# Fitting a Minibinder to a Response Regulator Domain

Our starting design is a 90-residue minibinder that lays two helices against its target, a response regulatory domain-containing protein from Acidimicrobiales.

Starting design: QKLKEEIIKAELRIILIRKNMLTFFSKIGIFFLREALSEFSHSGFGPSEFDIELRRYTRDLYRDMKEYGSFAMKEIKRYIKKIKRLLRKL

Target: MTDILLATDSDALADEVEAAVAGAHLLHRVRAGVDVVPAIMQVDPGLVLLDLQIGNMGGIAACLAVRQREEMGDIEPRPVALLLDREVDTFLANEARADTHLVKPLNAFQILRAVESLVTQEPSSA

Predicted starting complex, target first:
Amino acid sequence: MTDILLATDSDALADEVEAAVAGAHLLHRVRAGVDVVPAIMQVDPGLVLLDLQIGNMGGIAACLAVRQREEMGDIEPRPVALLLDREVDTFLANEARADTHLVKPLNAFQILRAVESLVTQEPSSA
Amino acid sequence: QKLKEEIIKAELRIILIRKNMLTFFSKIGIFFLREALSEFSHSGFGPSEFDIELRRYTRDLYRDMKEYGSFAMKEIKRYIKKIKRLLRKL
């Protein structure tokens, strides 16, 4: 059971993610990219899912802001996944330093598998 | 003494933000010229579809660059304002 932060202004995407992780993880949602870092500080999630298309600071910018705050020592490092619209957006996800990405349309199986893979990683393995 | 340490910390944060902006914008420029056009060419798009999808990608890329730039400049201005306040206390 892990706290997951989802950043999206799409109710359909939020419903899909909730359905995929219900019973296994606790989902917290923000509807604007500018709210991501404050929500991380309040919830301390084990995983952050960023919708590329979220408004009021897009998913790429939100991911960069998270990584910047980690570099400053203001928040602990944590897994971040970007939810992309197209494969060509993969380069931007990598440059924003997301740990992984999923390309829409998503299904519950893809979502849960990615979530479980990310939340079970061992950070100290060299 | 503690005020001087806070000023140095804020200055280091500004330097970090500027470095991250430069890195990100430089890599996007290189990627667009070398890689994004190649990806669209191999997508199986016809000529009119290629133009439509390239316009969409360019628009989204510009939006992301603008949003990150605005965020980063806002943070820099916040730290500059903090430095000015701290300097007045010295």

The binder's first helix runs from target Met72 and Asp74 across to Phe91 and Glu95. Its second helix returns from target Val88 and Arg86, past Ile60 and Ala61, to Met57 and Ala65.

Every structure and outcome here is computed, with the predicted interface judged and nothing measured. Each mutant is compared with the parent sequence, meaning the best design up to that point.

## Along the two helices

Q: Binder Phe71 rests on target Met57 and Ala65. Is predicted binding up, down or flat after swapping phenylalanine 71 to leucine?

A: Down, sharply. The mutant has no reliable placement on the target. Leucine is still hydrophobic, so the ring's reach or broad face probably matters.

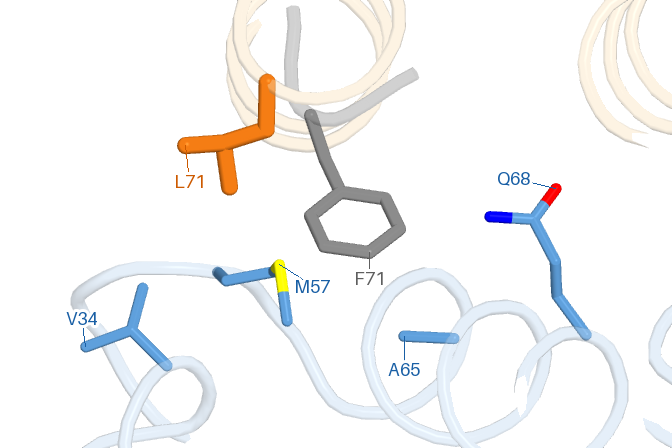
Phenylalanine 71 to leucine near target Met57 and Ala65, with the old side chain gray, the new one orange and target residues blue. Each close-up shows one of several predicted models, with close polar atoms joined by dashes; a bond that most other predictions lack is treated as absent in the text.

Q: Binder Ile17 lies against target Gln68 and Met72. Does isoleucine 17 to aspartate weaken or strengthen the modelled grip?

A: It weakens it greatly, and no convincing complex forms. A carboxylate is costly to remove from water and likely makes a poor partner for methionine.

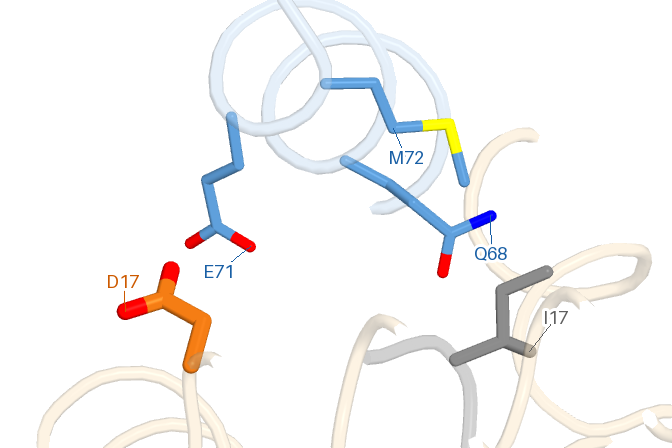
Isoleucine 17 to aspartate, overlaid on the parent's pose beside target Gln68, Glu71 and Met72.

Q: Binder Arg63 hydrogen-bonds to target Gln53. How would you characterise the impact of arginine 63 to leucine on the bound state?

A: It is predicted to be destabilised, and the binder's position becomes uncertain. Leucine's side chain cannot donate a hydrogen bond, which may leave this target loop without a useful polar partner.

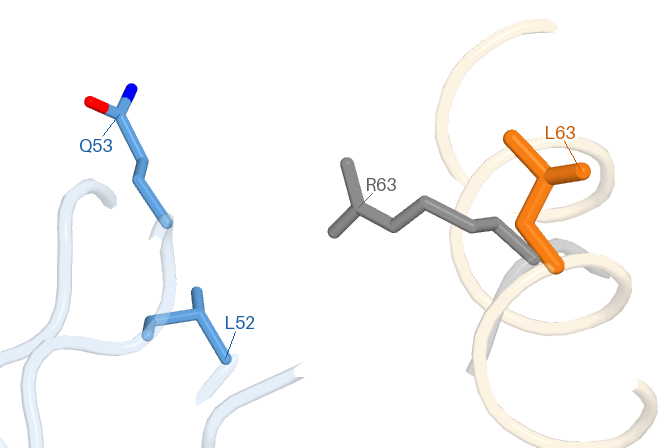
Arginine 63 to leucine beside target Leu52 and Gln53.

Q: Binder Arg78 sits near another positive charge, target Arg69. What does arginine 78 to lysine do to affinity?

A: Nothing meaningful; computed affinity holds steady, and the parent keeps arginine. Lysine puts the same charge near Arg69, so any repulsion presumably remains.

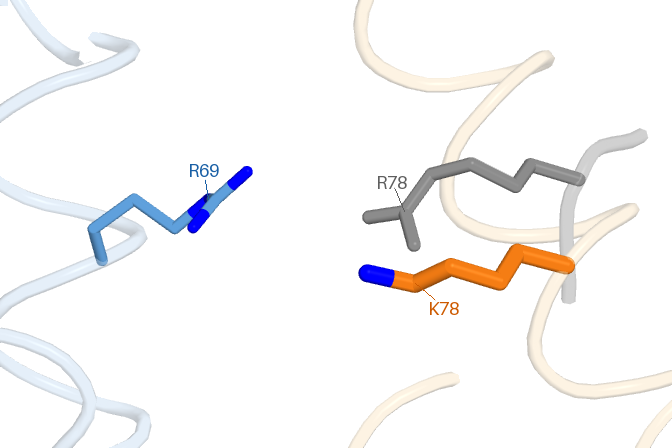
Arginine 78 to lysine beside target Arg69.

## Around target Val88, Phe91 and Glu95

Q: Binder Tyr57 leans on target Val88. Up, down or flat after tyrosine 57 to arginine?

A: Predicted binding goes down, with no dependable pose. A flexible, charged side chain probably covers the valine less well than an aromatic ring.

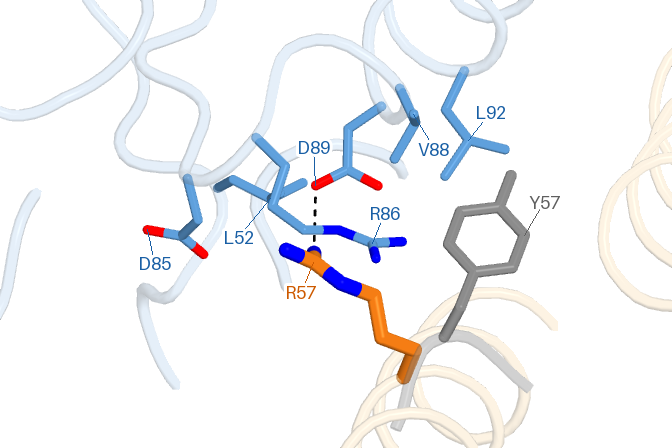
Tyrosine 57 to arginine among target Arg86, Val88, Asp89 and Leu92.

Q: Binder Phe31 meets target Phe91. Does phenylalanine 31 to methionine loosen or tighten the grip?

A: Neither; the modelled grip is essentially unchanged, and the swap is not kept. Methionine still touches Phe91, apparently an adequate substitute. Elsewhere, binder Glu35 and Glu39 reach target Phe91 and Val88 respectively, but binder Arg56 nears the like-charged target Arg86 and the hydrogen bond to target Gln53 disappears.

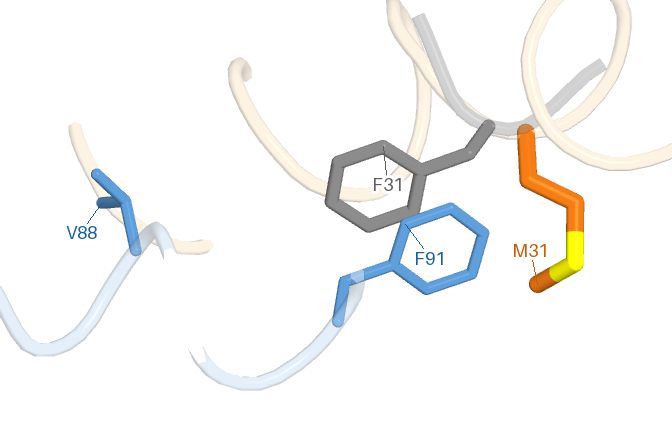
Phenylalanine 31 to methionine beside target Val88 and Phe91.

Q: Binder Lys27 lies against target Glu95 and forms a salt bridge with it. How does lysine 27 to arginine affect the bound state?

A: The predicted bound state is stabilised, and Arg27 enters the parent sequence. The salt bridge persists, while binder Tyr57 gains a hydrogen bond to the backbone of target Val88 and binder Ile28 leaves target Leu92. Arginine's broad, flat tip may pair better with the carboxylate.

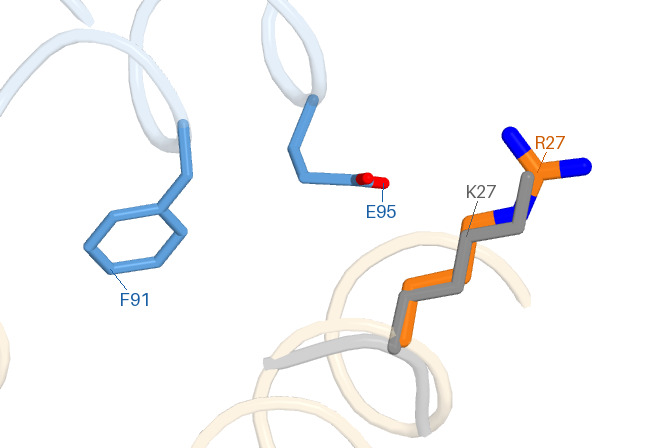
Lysine 27 to arginine beside target Phe91 and Glu95.

Q: Binder Phe31 still rests on target Phe91. What does phenylalanine 31 to histidine do to affinity?

A: It raises predicted affinity, so His31 is carried forward. The Phe91 contact remains, and binder Tyr57 loses its new hydrogen bond. These contacts do not explain the gain, though a more polar ring may suit this edge of the interface.

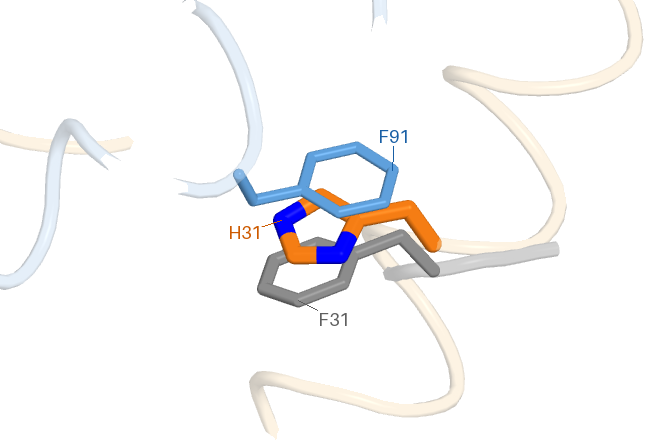
Phenylalanine 31 to histidine beside target Phe91.

## Around target Met57, Ala61 and Leu64

Q: Binder His31 touches target Phe91, binder Glu67 hydrogen-bonds to the backbone of target Gly58, and binder Tyr68 covers target Ala61 and Leu64. Is binding up, down or flat after histidine 31 to phenylalanine, glutamate 67 to histidine and tyrosine 68 to arginine together?

A: Far down, in the prediction. The binder sits differently, and none of the three new residues holds a lasting contact. Putting a charge on a nonpolar patch is a plausible cause, but the swaps cannot be separated.

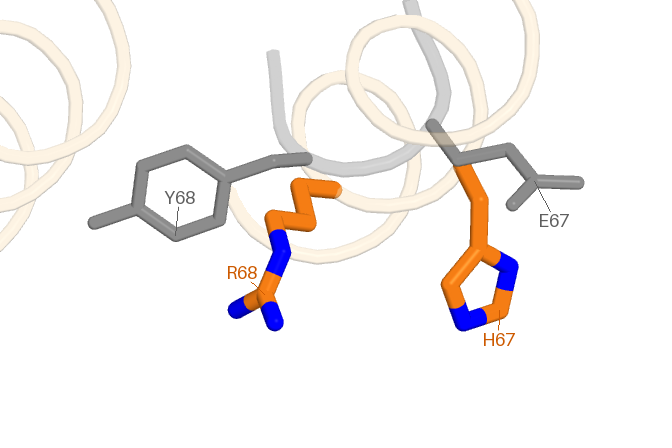
Tyrosine 68 to arginine and glutamate 67 to histidine, with the parent overlaid on the mutant.

Q: Binder Arg27 pairs with target Glu95, binder Asp64 touches target Ile60, and binder Phe71 covers target Met57 and Ala65. Does combining arginine 27 to lysine, aspartate 64 to threonine and phenylalanine 71 to methionine weaken or strengthen the grip?

A: It weakens the modelled grip. The pose changes, and all three positions lose consistent contact. Earlier mutants cast suspicion on giving up Arg27 and Phe71, although threonine may contribute too.

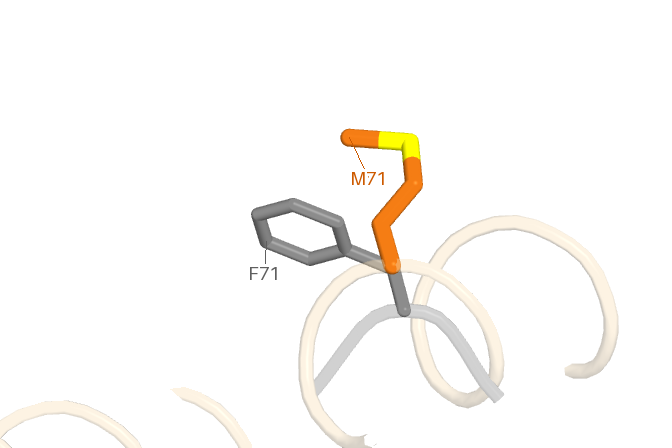
Phenylalanine 71 to methionine, with the parent overlaid on the mutant.

Q: Binder Tyr68 lies over target Ala61 and Leu64. What becomes of the bound state with tyrosine 68 to phenylalanine?

A: It is predicted to be strongly destabilised. The ring keeps both contacts, but binder Asp60 loses its salt bridge to target Arg86, while binder Arg13 gains a hydrogen bond to the backbone of target Met72. Only a hydroxyl has gone, so that group seems important, although the contacts hardly account for so large a loss.

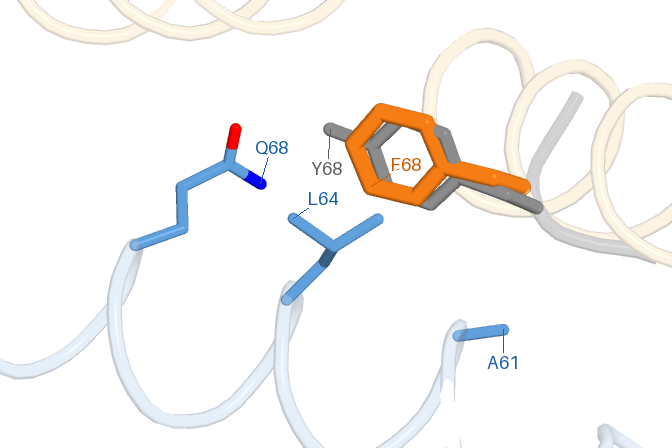
Tyrosine 68 to phenylalanine beside target Ala61, Leu64 and Gln68.

## Around target Met72

Q: Binder Arg13 touches target Met72, forms a salt bridge with target Asp74 and sits near target Arg69. What does arginine 13 to asparagine do to affinity?

A: It lowers computed affinity. Asparagine keeps the Met72 contact and removes the like-charge pairing, but gives up the salt bridge. That loss seems to outweigh new contacts from binder Ile28 to target Leu92 and binder Tyr79 to target Met72, plus a hydrogen bond from binder Tyr68 to target Gln68.

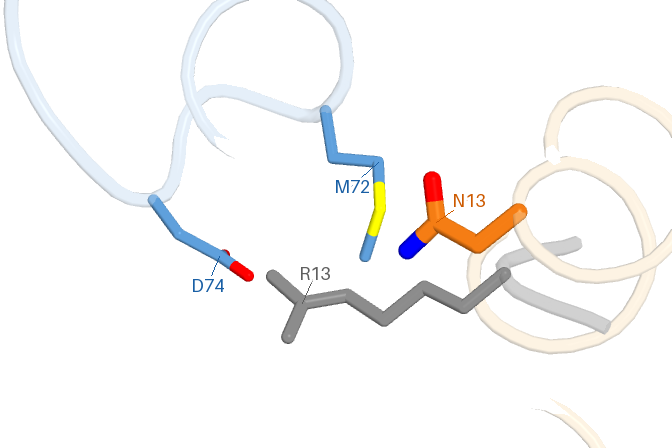
Arginine 13 to asparagine beside target Met72 and Asp74.

Q: Return to binder Ile17, set against target Gln68 and Met72. Up, down or flat after isoleucine 17 to alanine?

A: Predicted binding falls steeply, with no trustworthy pose. Alanine adds no charge, suggesting that lost bulk alone is enough to do the damage.

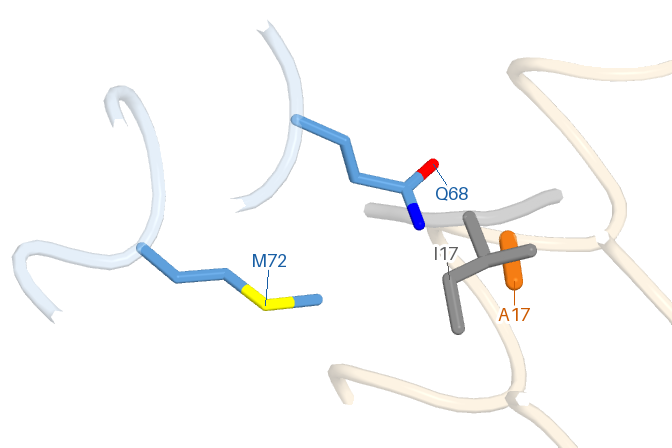
Isoleucine 17 to alanine, overlaid on the parent's pose beside target Gln68 and Met72.

Q: At that same contact, would isoleucine 17 to serine weaken or strengthen the grip?

A: It greatly weakens the expected grip, and the placement is again uncertain. Aspartate, alanine and serine all lack isoleucine's large nonpolar surface, the likeliest common explanation.

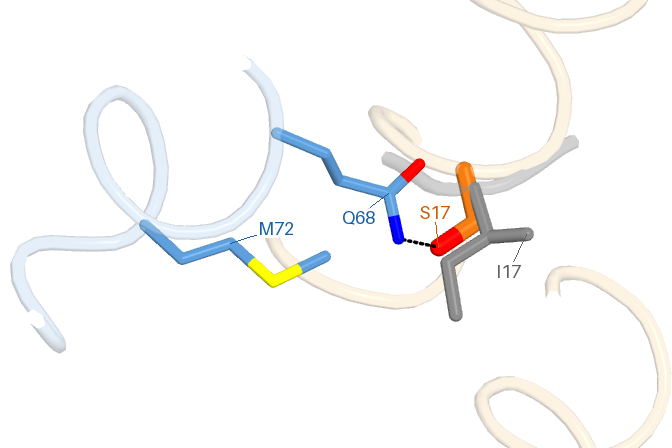
Isoleucine 17 to serine beside target Gln68 and Met72.

## The centre and the rim

Q: Binder Arg13 contacts target Met72 and Asp74, binder Asp60 pairs with target Arg86, and binder Asp64 touches target Ile60. How would you characterise the bound state after arginine 13 to asparagine, aspartate 60 to isoleucine and aspartate 64 to asparagine?

A: It is predicted to be stabilised, and all three swaps join the parent sequence. Binder Asn13 retains only target Met72, and the binder's new Ile60 just grazes target Leu52, Ile60 and Leu92. Binder Asn64 nestles against target Gly58, Ile60 and Ala61, hydrogen-bonding to the backbone of the last two. Salt bridges also rearrange: binder Glu53 takes over target Arg86, while binder Arg56 engages target Asp85 and Asp89.

Because Asn13 alone is unfavourable, the benefit probably involves one or both of the other swaps. A neutral amide may tolerate burial better than a carboxylate, but neither swap is tested alone.

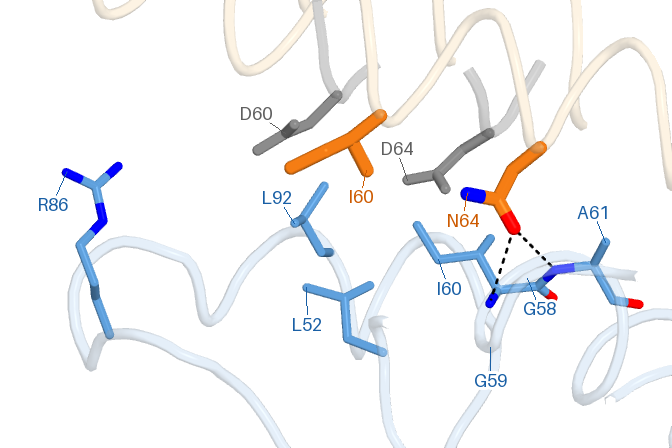
Aspartate 64 to asparagine and aspartate 60 to isoleucine among target Gly58, Ile60, Ala61, Arg86 and Leu92.

Q: Binder His31 now touches target Phe91 and Glu95, hydrogen-bonding to the latter. What does histidine 31 to tyrosine do to affinity?

A: It raises predicted affinity, and Tyr31 is kept. Tyrosine contacts only Phe91, while binder Leu16 regains a contact with target Met72. The bond to Glu95 therefore seems dispensable. Tyrosine may combine the broad ring of phenylalanine with some of the polarity of histidine.

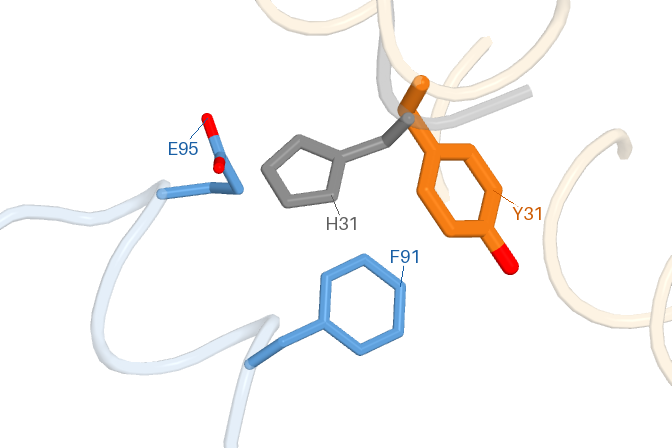
Histidine 31 to tyrosine beside target Phe91 and Glu95.

Q: Binder Ala72 has no persistent contact with the target. Up, down or flat after alanine 72 to asparagine?

A: Predicted binding is far down. Asparagine makes no lasting contact either, yet the binder adopts another pose. Direct contacts offer no explanation; perhaps a larger, polar residue disturbs the binder's own helix packing.

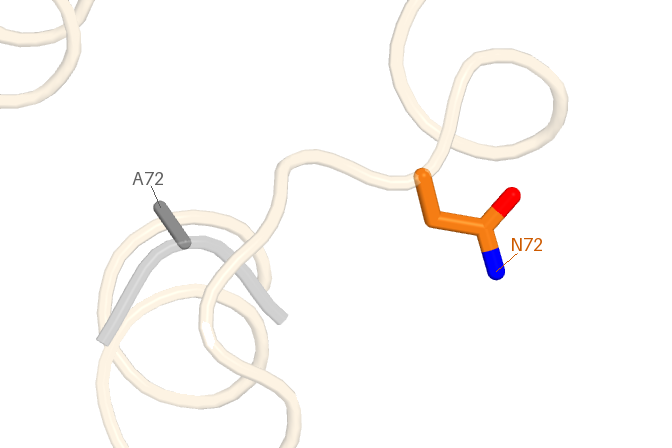
Alanine 72 to asparagine, with the parent overlaid on the mutant.

Q: Binder Arg56 forms salt bridges with target Asp85 and Asp89 while lying against target Arg86. Does arginine 56 to leucine weaken or strengthen the grip?

A: It weakens the modelled grip. Leucine merely brushes Arg86, and binder Tyr57 loses contact with target Leu92. The salt bridges appear to be worth more than relief from the neighbouring positive charge.

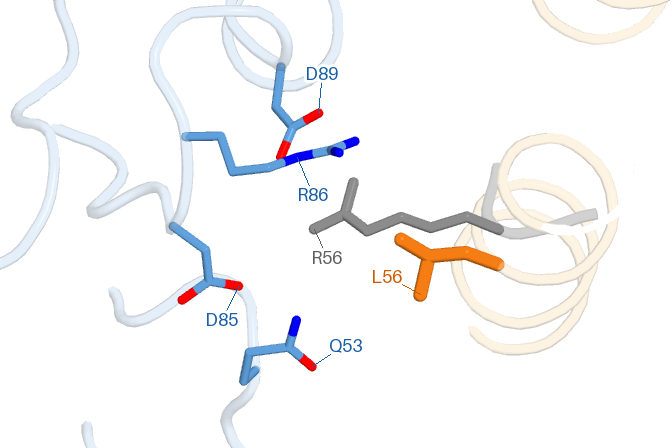
Arginine 56 to leucine beside target Asp85, Arg86 and Asp89.

## The whole interface

The best design overall carries arginine 13 to asparagine, lysine 27 to arginine, phenylalanine 31 to tyrosine, aspartate 60 to isoleucine and aspartate 64 to asparagine. It is predicted to bind far better than the starting design, with a confidently modelled interface.

Final design: QKLKEEIIKAELNIILIRKNMLTFFSRIGIYFLREALSEFSHSGFGPSEFDIELRRYTRILYRNMKEYGSFAMKEIKRYIKKIKRLLRKL

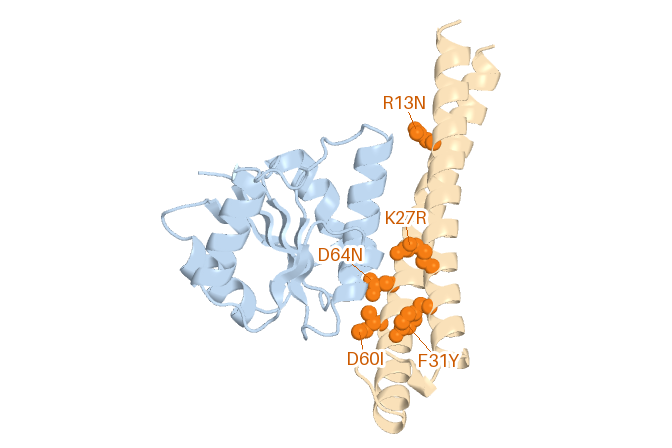
The final complex, with the target pale blue, the binder pale orange and side chains that differ from the start as orange spheres.

What does this target want from a binder? The predictions favour substantial packing residues: binder Ile17 against target Gln68 and Met72, binder Phe71 over target Met57 and Ala65, and binder Tyr68 over target Ala61 and Leu64. In the final design that tyrosine also hydrogen-bonds to target Gln68, while binder Tyr57 similarly combines packing on target Phe91 and Leu92 with a hydrogen bond to target Asp89.

Around these anchors, they favour binder arginines at 27 and 56 facing the target's acidic residues, another at 63 as a hydrogen-bond donor, and a polar aromatic at 31, with tyrosine the best tried. Binder Ile60 and Asn64 are supported only as part of a set with Asn13.

The predictions argue against small or charged residues at binder position 17, replacing the rings at 57 and 71, removing the hydroxyl at 68, or trading the arginines at 56 and 63 for leucine. They also favour leaving binder Ala72 alone, since even a residue outside the contact surface can influence how the binder sits.